A phenylalanine set in a loop, just ahead of a run of aspartates, marks this site on a PIN domain-containing protein from Halobacteria. The binder is a helical miniprotein of 80 residues.

Target sequence: MAEFRRAGDERVNVFVVDDVHLFKHFFDDDEVFDRLKQYYNNHQYRFEVPANEFEELREFLEEHGYGLVDVDVTEEFVVVVKKYTDHPDNIFKESVVQRTINGYNCFLMTDQSAVENAVQQGAIRLTQTDLANPF

Starting binder sequence: SRITVLEFLKIVKKYVDVFLEDQEDLVEAVREQVDKAAEEDEEGQKKILKKVLEVLEPVAEKNPGVNIIIKGIEKFLEAQ

A model of the two together, with the target as the first chain:
């Protein structure tokens, strides 16, 4: 019997970097946690799913109330911080990937709220710079 | 279908047990708090969840793996 999902219906942004589907999210569903823990990278602190396994996983997560959102315009999620300067307090905990280019540390943030928080604390939006998108 | 505070606390404990297993003092501190929750009403369980957050936040700089858990707790508390 099909049932309507009322709670746990939430969106998770997914970023494709170097052909790997990356996301960072706390899943408050026990079955989802058990299925996903094998994809967690303890060194980069993110979930990493190979392309050939992603669609099956998407179907599973949708059945459990998690909508995976493929981010098309990754540039809109990137903030930069000049090296050797103070950084926003959320820059590591709310970023999925970090890369350094031309004296800047670049951070791919998990969502627009994380971007706005970082910018409020002095980070610069990539789109307001001349830097190429490093992701 | 909506997850209770107690059910959420048990998932938080599971994250800590799996992702932070080599941090014995941290794991034990969280376990102690979560074990108290079964004897509390919902308001007491929310207070326990806030105490778990207080346990995790100070160690975030040296233990980046706690950040996913901290974010989850903050989001859950905002939804209450």
């Amino acid at each position: 019997m099909a049932e309507f999902r009322r709670a746990g219906d939430e969106r998770v942004n997914v970023f494709v970097v170097d052909d790997v589907h990356l996301f960072k999210h706390f899943f408050d569903d026990d079955e989802v946690f058990d299925r996903l823990k094998q994809y967690y990278n303890n060194h980069q602190y993110r979930f990493e799913v190979p392309a050939n396994e992603f669609e099956e996983l998407r179907e599973f997560l949708e059945e459990h109330g998690y909508g995976l959102v493929d981010v098309d315009v990754t540039e809109e999620f990137v903030v930069v911080v000049k090296k050797y300067t103070d950084h926003p307090d959320n820059i590591f905990k709310e970023s999925v990937v970090q890369r350094t280019i031309n004296g800047y540390n670049c951070f791919l943030m998990t969502d627009q709220s994380a971007v706005e928080n970082a910018v409020q604390q002095g980070a610069i939006r990539l789109t307001q710079t001349d830097l190429a998108n490093p992701f | 279908s909506r997850i209770t505070v107690l059910e959420f606390l048990k998932i938080v404990k599971k994250y800590v047990d799996v992702f932070l297993e080599d941090q014995e003092d941290l794991v034990e501190a969280v376990r102690e708090q979560v074990d108290k929750a079964a004897e509390e009403d919902e308001e007491g369980q929310k207070k326990i969840l806030k105490k778990v957050l207080e346990v995790l936040e100070p160690v975030a700089e040296k233990n980046p793996g706690v950040n996913i858990i901290i974010k989850g707790i903050e989001k859950f508390l905002e939804a209450q």

All structures and outcomes here are computed predictions, untested by experiment. Each variant makes substitutions in the current lead, the best binder so far, and is compared with it.

## Variant 1

Binder Ile11, in helix 1, rests against target Phe26, Asp28 and Asp29. What follows from changing isoleucine 11 to threonine?

Result: The modelled interaction gets weaker, so Ile11 stays. Threonine keeps Phe26 and Asp28 but loses Asp29. A smaller, more polar side chain probably covers the aromatic ring less well.

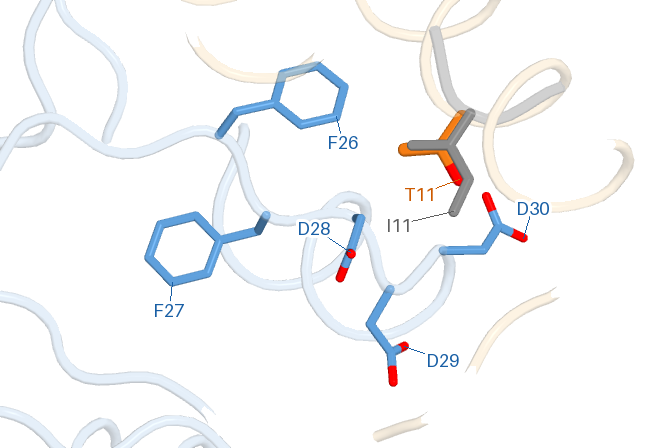
Isoleucine 11 (gray, old) to threonine (orange, new), with target Phe26, Asp28 and Asp29 (blue). In every panel, a dashed line is a polar contact in that particular model; the text follows the consensus of the predictions, so the two can differ.

## Variant 2

Binder Phe19 meets target Phe33 and Tyr40. How does phenylalanine 19 to glutamine fare?

Result: The modelled interaction becomes much weaker, with no reliable placement of the binder. A polar amide seems ill suited to this aromatic patch.

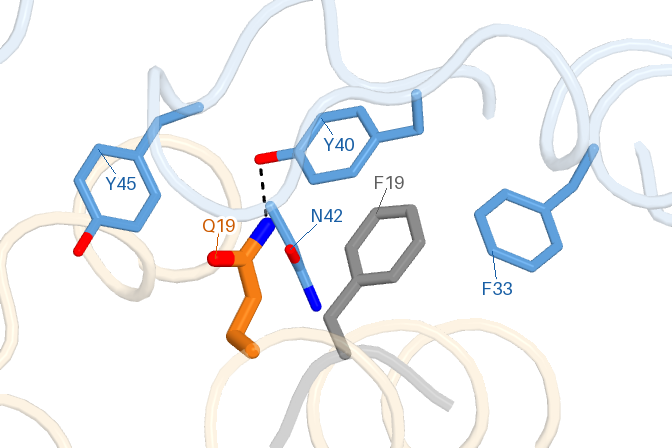
Phenylalanine 19 to glutamine, near target Phe33 and Tyr40.

## Variant 3

Binder Phe8 touches target Phe26 and Asp28, while binder Asn67 touches target Lys93. What happens with phenylalanine 8 to tyrosine plus asparagine 67 to aspartate?

Result: The pair greatly weakens the modelled interaction. Both positions keep their partners, but Asp67 lies near the similarly charged target Glu94. Repulsion or the added hydroxyl could contribute, and this variant cannot separate them.

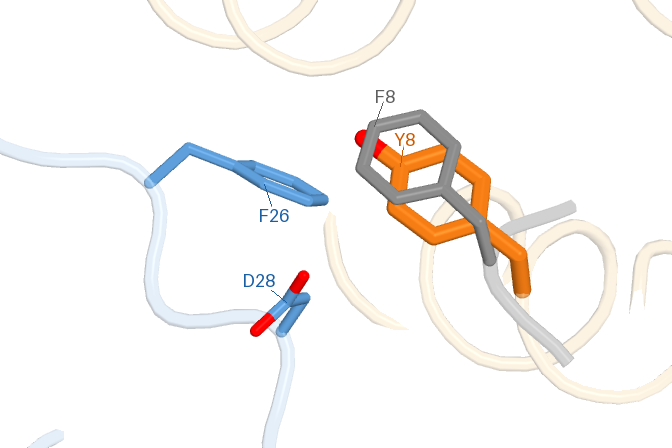
Phenylalanine 8 to tyrosine, beside target Phe26 and Asp28.

## Variant 4

Binder Asn67 reaches target Lys93 from helix 4. What does asparagine 67 to tyrosine do?

Result: The modelled interaction is about the same, and the current lead stands. Tyrosine keeps Lys93 and hydrogen bonds to target Glu94. That gain may be offset as binder Lys71 loses its salt bridge to Glu94 and binder Ile68 leaves target His25 and Phe26.

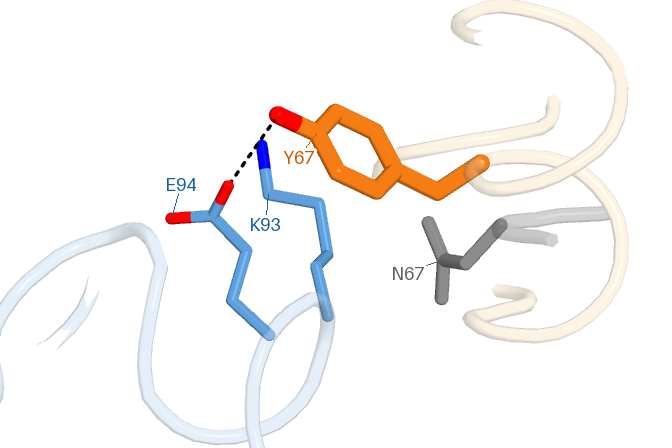
Asparagine 67 to tyrosine, with target Lys93 and Glu94.

## Variant 5

Binder Lys14 forms salt bridges with target Asp30 and Asp34 and touches Phe33. Binder Tyr15 contacts target Phe26 and Phe33 and hydrogen bonds to the Phe27 backbone. What comes of lysine 14 to tyrosine with tyrosine 15 to isoleucine?

Result: The modelled interaction is far weaker, and the binder's position is uncertain. Removing both the charge and the backbone hydrogen bond is a plausible cause.

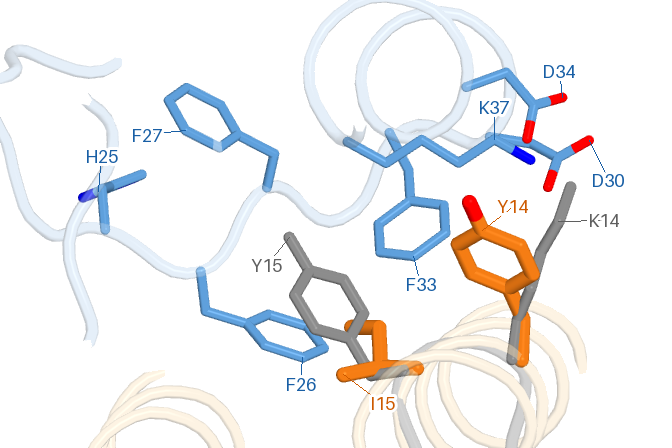
Lysine 14 to tyrosine and tyrosine 15 to isoleucine, overlaid on the earlier pose near target Phe27, Asp30 and Phe33.

## Variant 6

Binder Ile11 lies on the target's Phe26 loop, and binder Lys14 pairs with target Asp30 and Asp34. What about isoleucine 11 to arginine with lysine 14 to tryptophan?

Result: A much weaker modelled interaction follows, without a dependable arrangement. The likely trouble is a charge where nonpolar packing was, together with a bulky ring where salt bridges were.

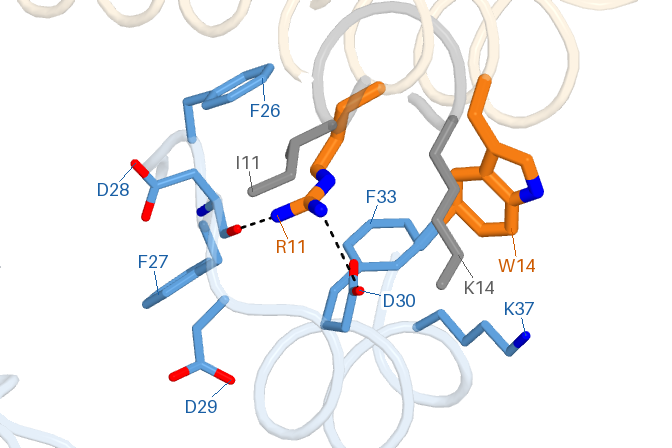
Isoleucine 11 to arginine and lysine 14 to tryptophan, by target Phe26, Asp30 and Phe33.

## Variant 7

Binder Phe8 contacts target Phe26 and Asp28, and binder Phe19 contacts target Phe33 and Tyr40. How do phenylalanine 8 to aspartate and phenylalanine 19 to aspartate fare together?

Result: The modelled interaction weakens sharply, and no trustworthy pose emerges. Carboxylates are costly to bury and probably cannot replace rings against aromatic surfaces.

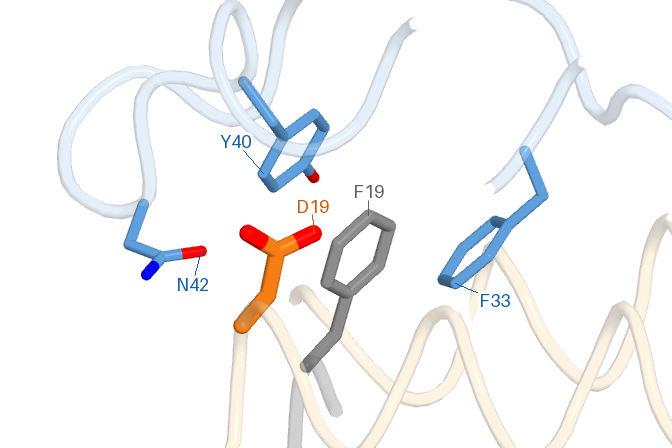
Phenylalanine 19 to aspartate, overlaid on the earlier pose beside target Phe33 and Tyr40.

## Variant 8

Binder Ile11 touches target Phe26, Asp28 and Asp29, whereas binder Glu61, in helix 3, has no lasting target partner. What follows from isoleucine 11 to leucine with glutamate 61 to aspartate?

Result: The modelled interaction gets stronger, and both substitutions enter the current lead. Leu11 trades Asp29 for target Phe33, and Asp61 forms a salt bridge with target Lys93. Among other shifts, binder Glu21 gains a hydrogen bond to target Asn42, while binder Ile69 leaves Phe26. Leucine spanning the target's rings, the new charge pair, or both may explain the gain.

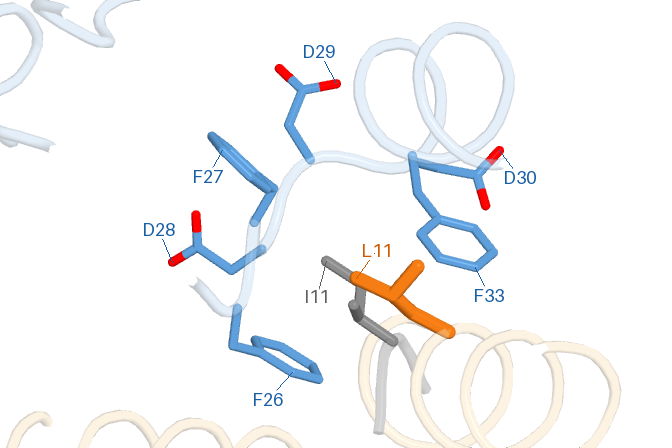
Isoleucine 11 to leucine, with target Phe26, Asp28 and Phe33.

## Variant 9

Binder Val55, in helix 3, makes no consistent contact with the target. What does valine 55 to glutamine do?

Result: It strengthens the modelled interaction and is carried forward. Glutamine has no regular target partner either, so the contacts do not explain the gain.

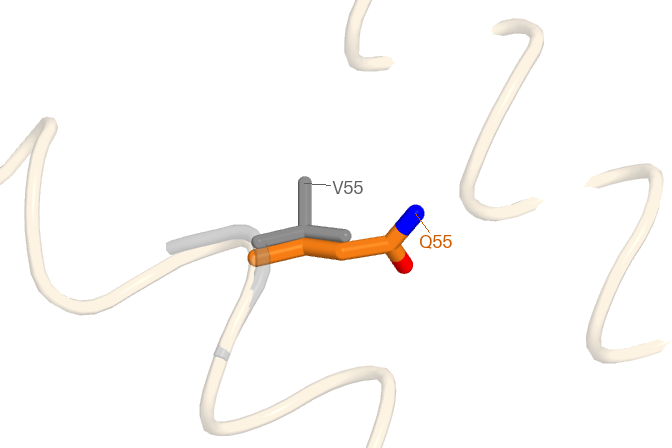
Valine 55 to glutamine, with no target residue near enough to draw.

## Variant 10

Binder Asn67 still leans on target Lys93. What happens with asparagine 67 to aspartate alone?

Result: The modelled interaction is essentially unchanged, and Asn67 stays. Aspartate keeps the Lys93 contact, and its nearness to the negative target Glu94 appears tolerable in this lead.

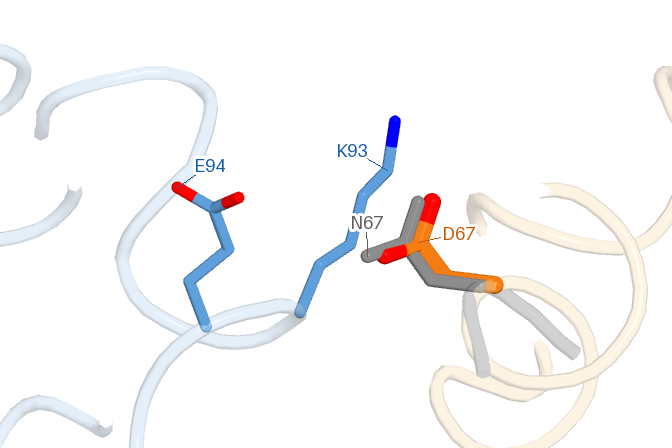
Asparagine 67 to aspartate, near target Lys93 and Glu94.

## Variant 11

Binder Pro58, in helix 3, lacks a stable target contact, while binder Asn67 touches target Lys93. How does proline 58 to alanine combine with asparagine 67 to aspartate?

Result: The modelled interaction gets much weaker. Asp67 keeps Lys93, but binder Asn63 loses target Tyr45 and binder Ile68 loses target Lys24. Since aspartate alone was neutral, suspicion falls on Ala58 or the combination, perhaps through altered helix geometry.

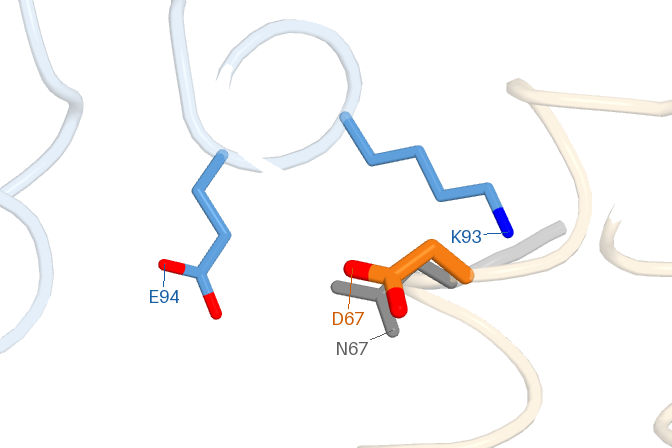
Asparagine 67 to aspartate in this paired variant, with target Lys93 and Glu94.

## Variant 12

Binder Phe8 now touches target Phe26, and binder Phe19 sits among target Phe33, Tyr40 and Phe47. What comes of phenylalanine 8 to proline with phenylalanine 19 to lysine?

Result: The modelled interaction is far weaker, leaving the pose unresolved. Proline may distort helix 1, and lysine would bring charge into an aromatic patch.

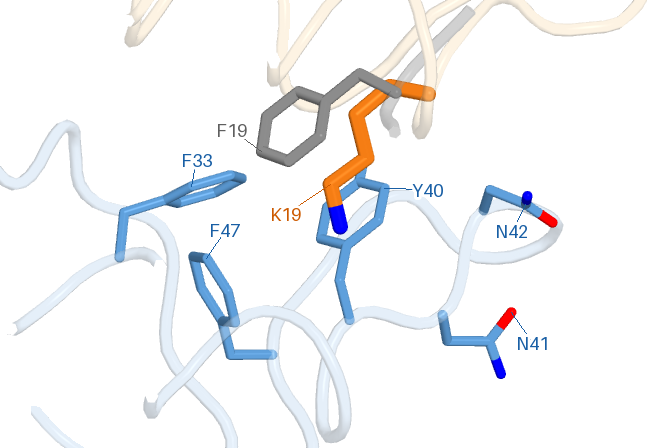
Phenylalanine 19 to lysine, overlaid on the earlier pose near target Phe33, Tyr40 and Phe47.

## Variant 13

Binder Gly65, in helix 4, only grazes target Tyr40 and Tyr45. What about glycine 65 to arginine?

Result: The substitution greatly weakens the modelled interaction. Arginine touches Tyr45, but binder Asn63 loses that contact and binder Asp61 loses its salt bridge to target Lys93. The long side chain probably crowds a close approach.

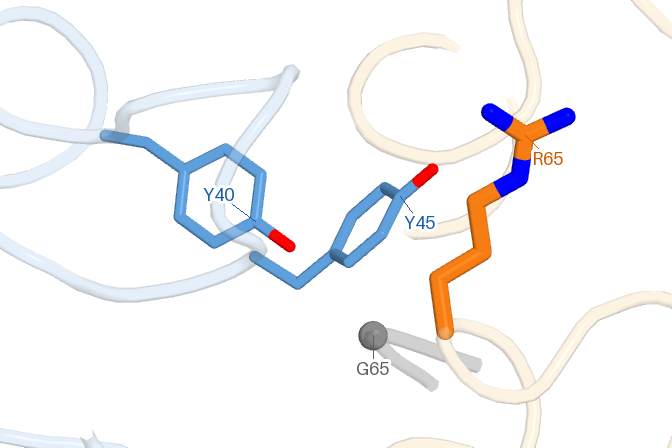
Glycine 65 to arginine, beside target Tyr40 and Tyr45.

## Variant 14

Binder Phe19 nestles against target Phe33, Tyr40 and Phe47. How does phenylalanine 19 to methionine fare?

Result: The modelled interaction holds about level, and Phe19 stays. Methionine retains only Tyr40. Given the glutamine outcome, nonpolar bulk seems to matter more here than a ring.

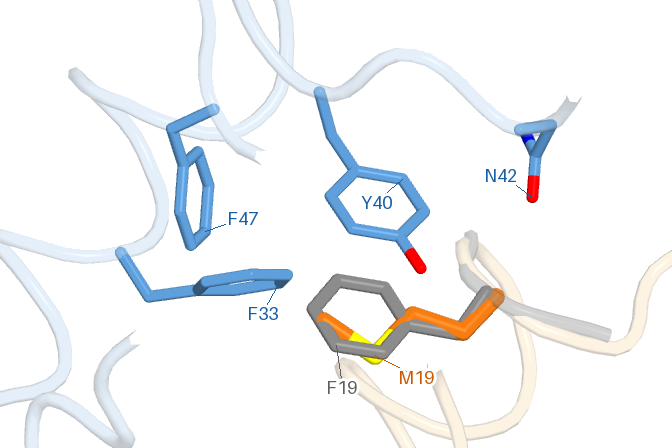
Phenylalanine 19 to methionine, with target Phe33, Tyr40 and Phe47.

## Variant 15

Binder Tyr15 lies against target Phe26 and Phe33 and hydrogen bonds to the Phe27 backbone. What follows from tyrosine 15 to threonine?

Result: The modelled interaction becomes much weaker. Threonine touches both rings but loses the hydrogen bond, presumably being too short. Binder Leu11 also loses Phe26, and binder Phe19 loses Phe33.

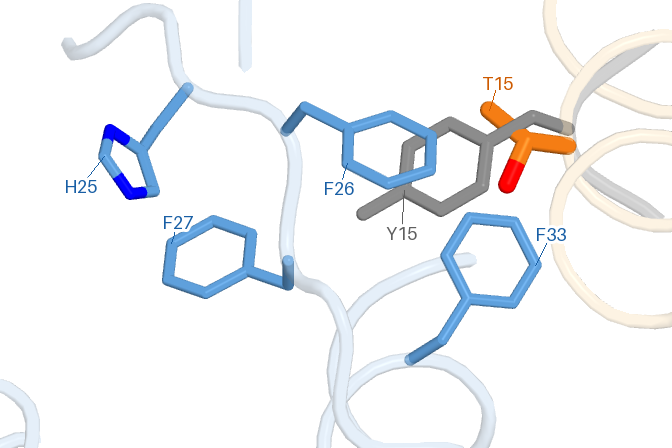
Tyrosine 15 to threonine, near target Phe26, Phe27 and Phe33.

## Variant 16

With binder Tyr15 again engaging target Phe26, Phe33 and the Phe27 backbone, what does tyrosine 15 to glutamine do?

Result: The modelled interaction gets weaker. Glutamine keeps those contacts, hydrogen bond included, which may explain why it costs less than threonine. Yet binder Leu11 loses both rings, suggesting that tyrosine also supports neighbouring packing.

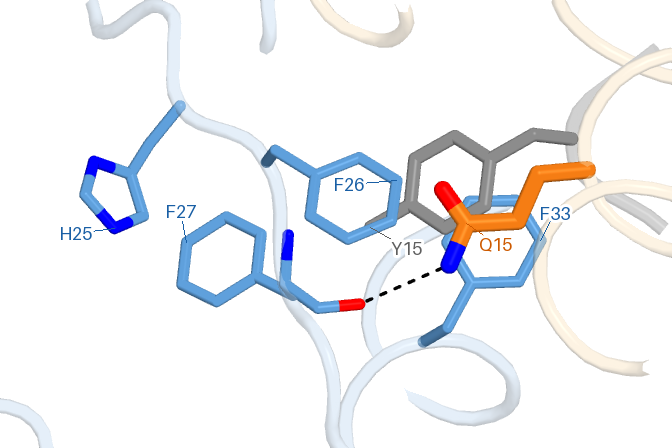
Tyrosine 15 to glutamine, beside target Phe26, Phe27 and Phe33.

## Variant 17

Binder Asp17, in helix 1, and Lys36, in helix 2, have no persistent target contacts. What happens with aspartate 17 to glutamate plus lysine 36 to glutamate?

Result: The modelled interaction is about the same, probably because neither new residue engages the target. Neither is kept.

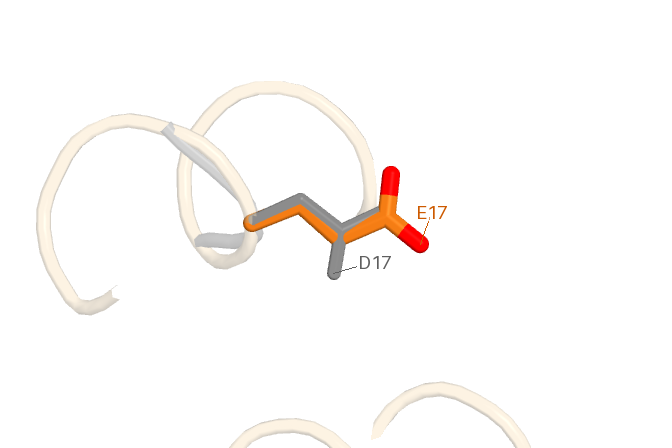
Aspartate 17 to glutamate, with no target residue close enough to show.

## The final design

The best design is variant 9, combining isoleucine 11 to leucine, valine 55 to glutamine and glutamate 61 to aspartate. Its modelled interaction is far stronger than the starting binder's, and its interface is predicted with confidence.

Final binder sequence: SRITVLEFLKLVKKYVDVFLEDQEDLVEAVREQVDKAAEEDEEGQKKILKKVLEQLEPVADKNPGVNIIIKGIEKFLEAQ

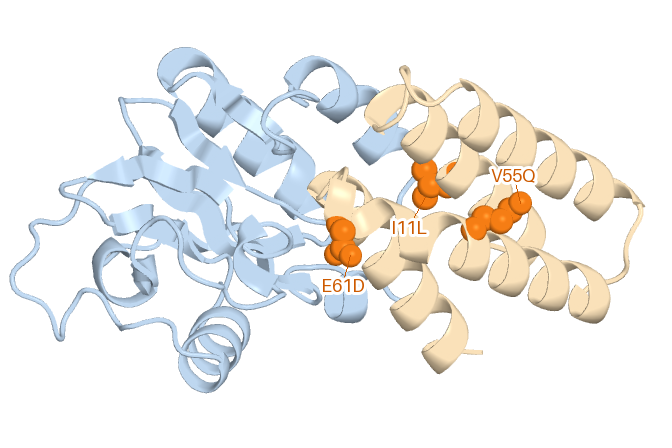
The final complex, with the target pale blue, the binder pale orange, and binder Leu11, Gln55 and Asp61 as orange spheres.

## What this target wants

The predictions favor a binder whose helix 1 covers target Phe26, Phe33, Tyr40 and Phe47 with nonpolar side chains: Phe8, Leu11, Val18, and phenylalanine or methionine at 19. At binder position 15 they favor tyrosine, which combines ring packing with a hydrogen bond to the target backbone.

Around this core, the favored design matches charges: binder Lys14 with target Asp30 and Asp34, binder Asp61 with target Lys93, and binder Lys71 and Lys75 with target Glu94 and Glu10, respectively. No variant isolates these pairs. Binder Gln55 helps for reasons the contacts leave open, and position 67 tolerates tyrosine or aspartate as single substitutions.

The predictions argue against polar or charged residues at binder positions 11 and 19, smaller side chains at 15, and a bulky arginine at 65. Replacing binder Phe8, Lys14 or Pro58 also looks risky, although that evidence comes only from paired substitutions.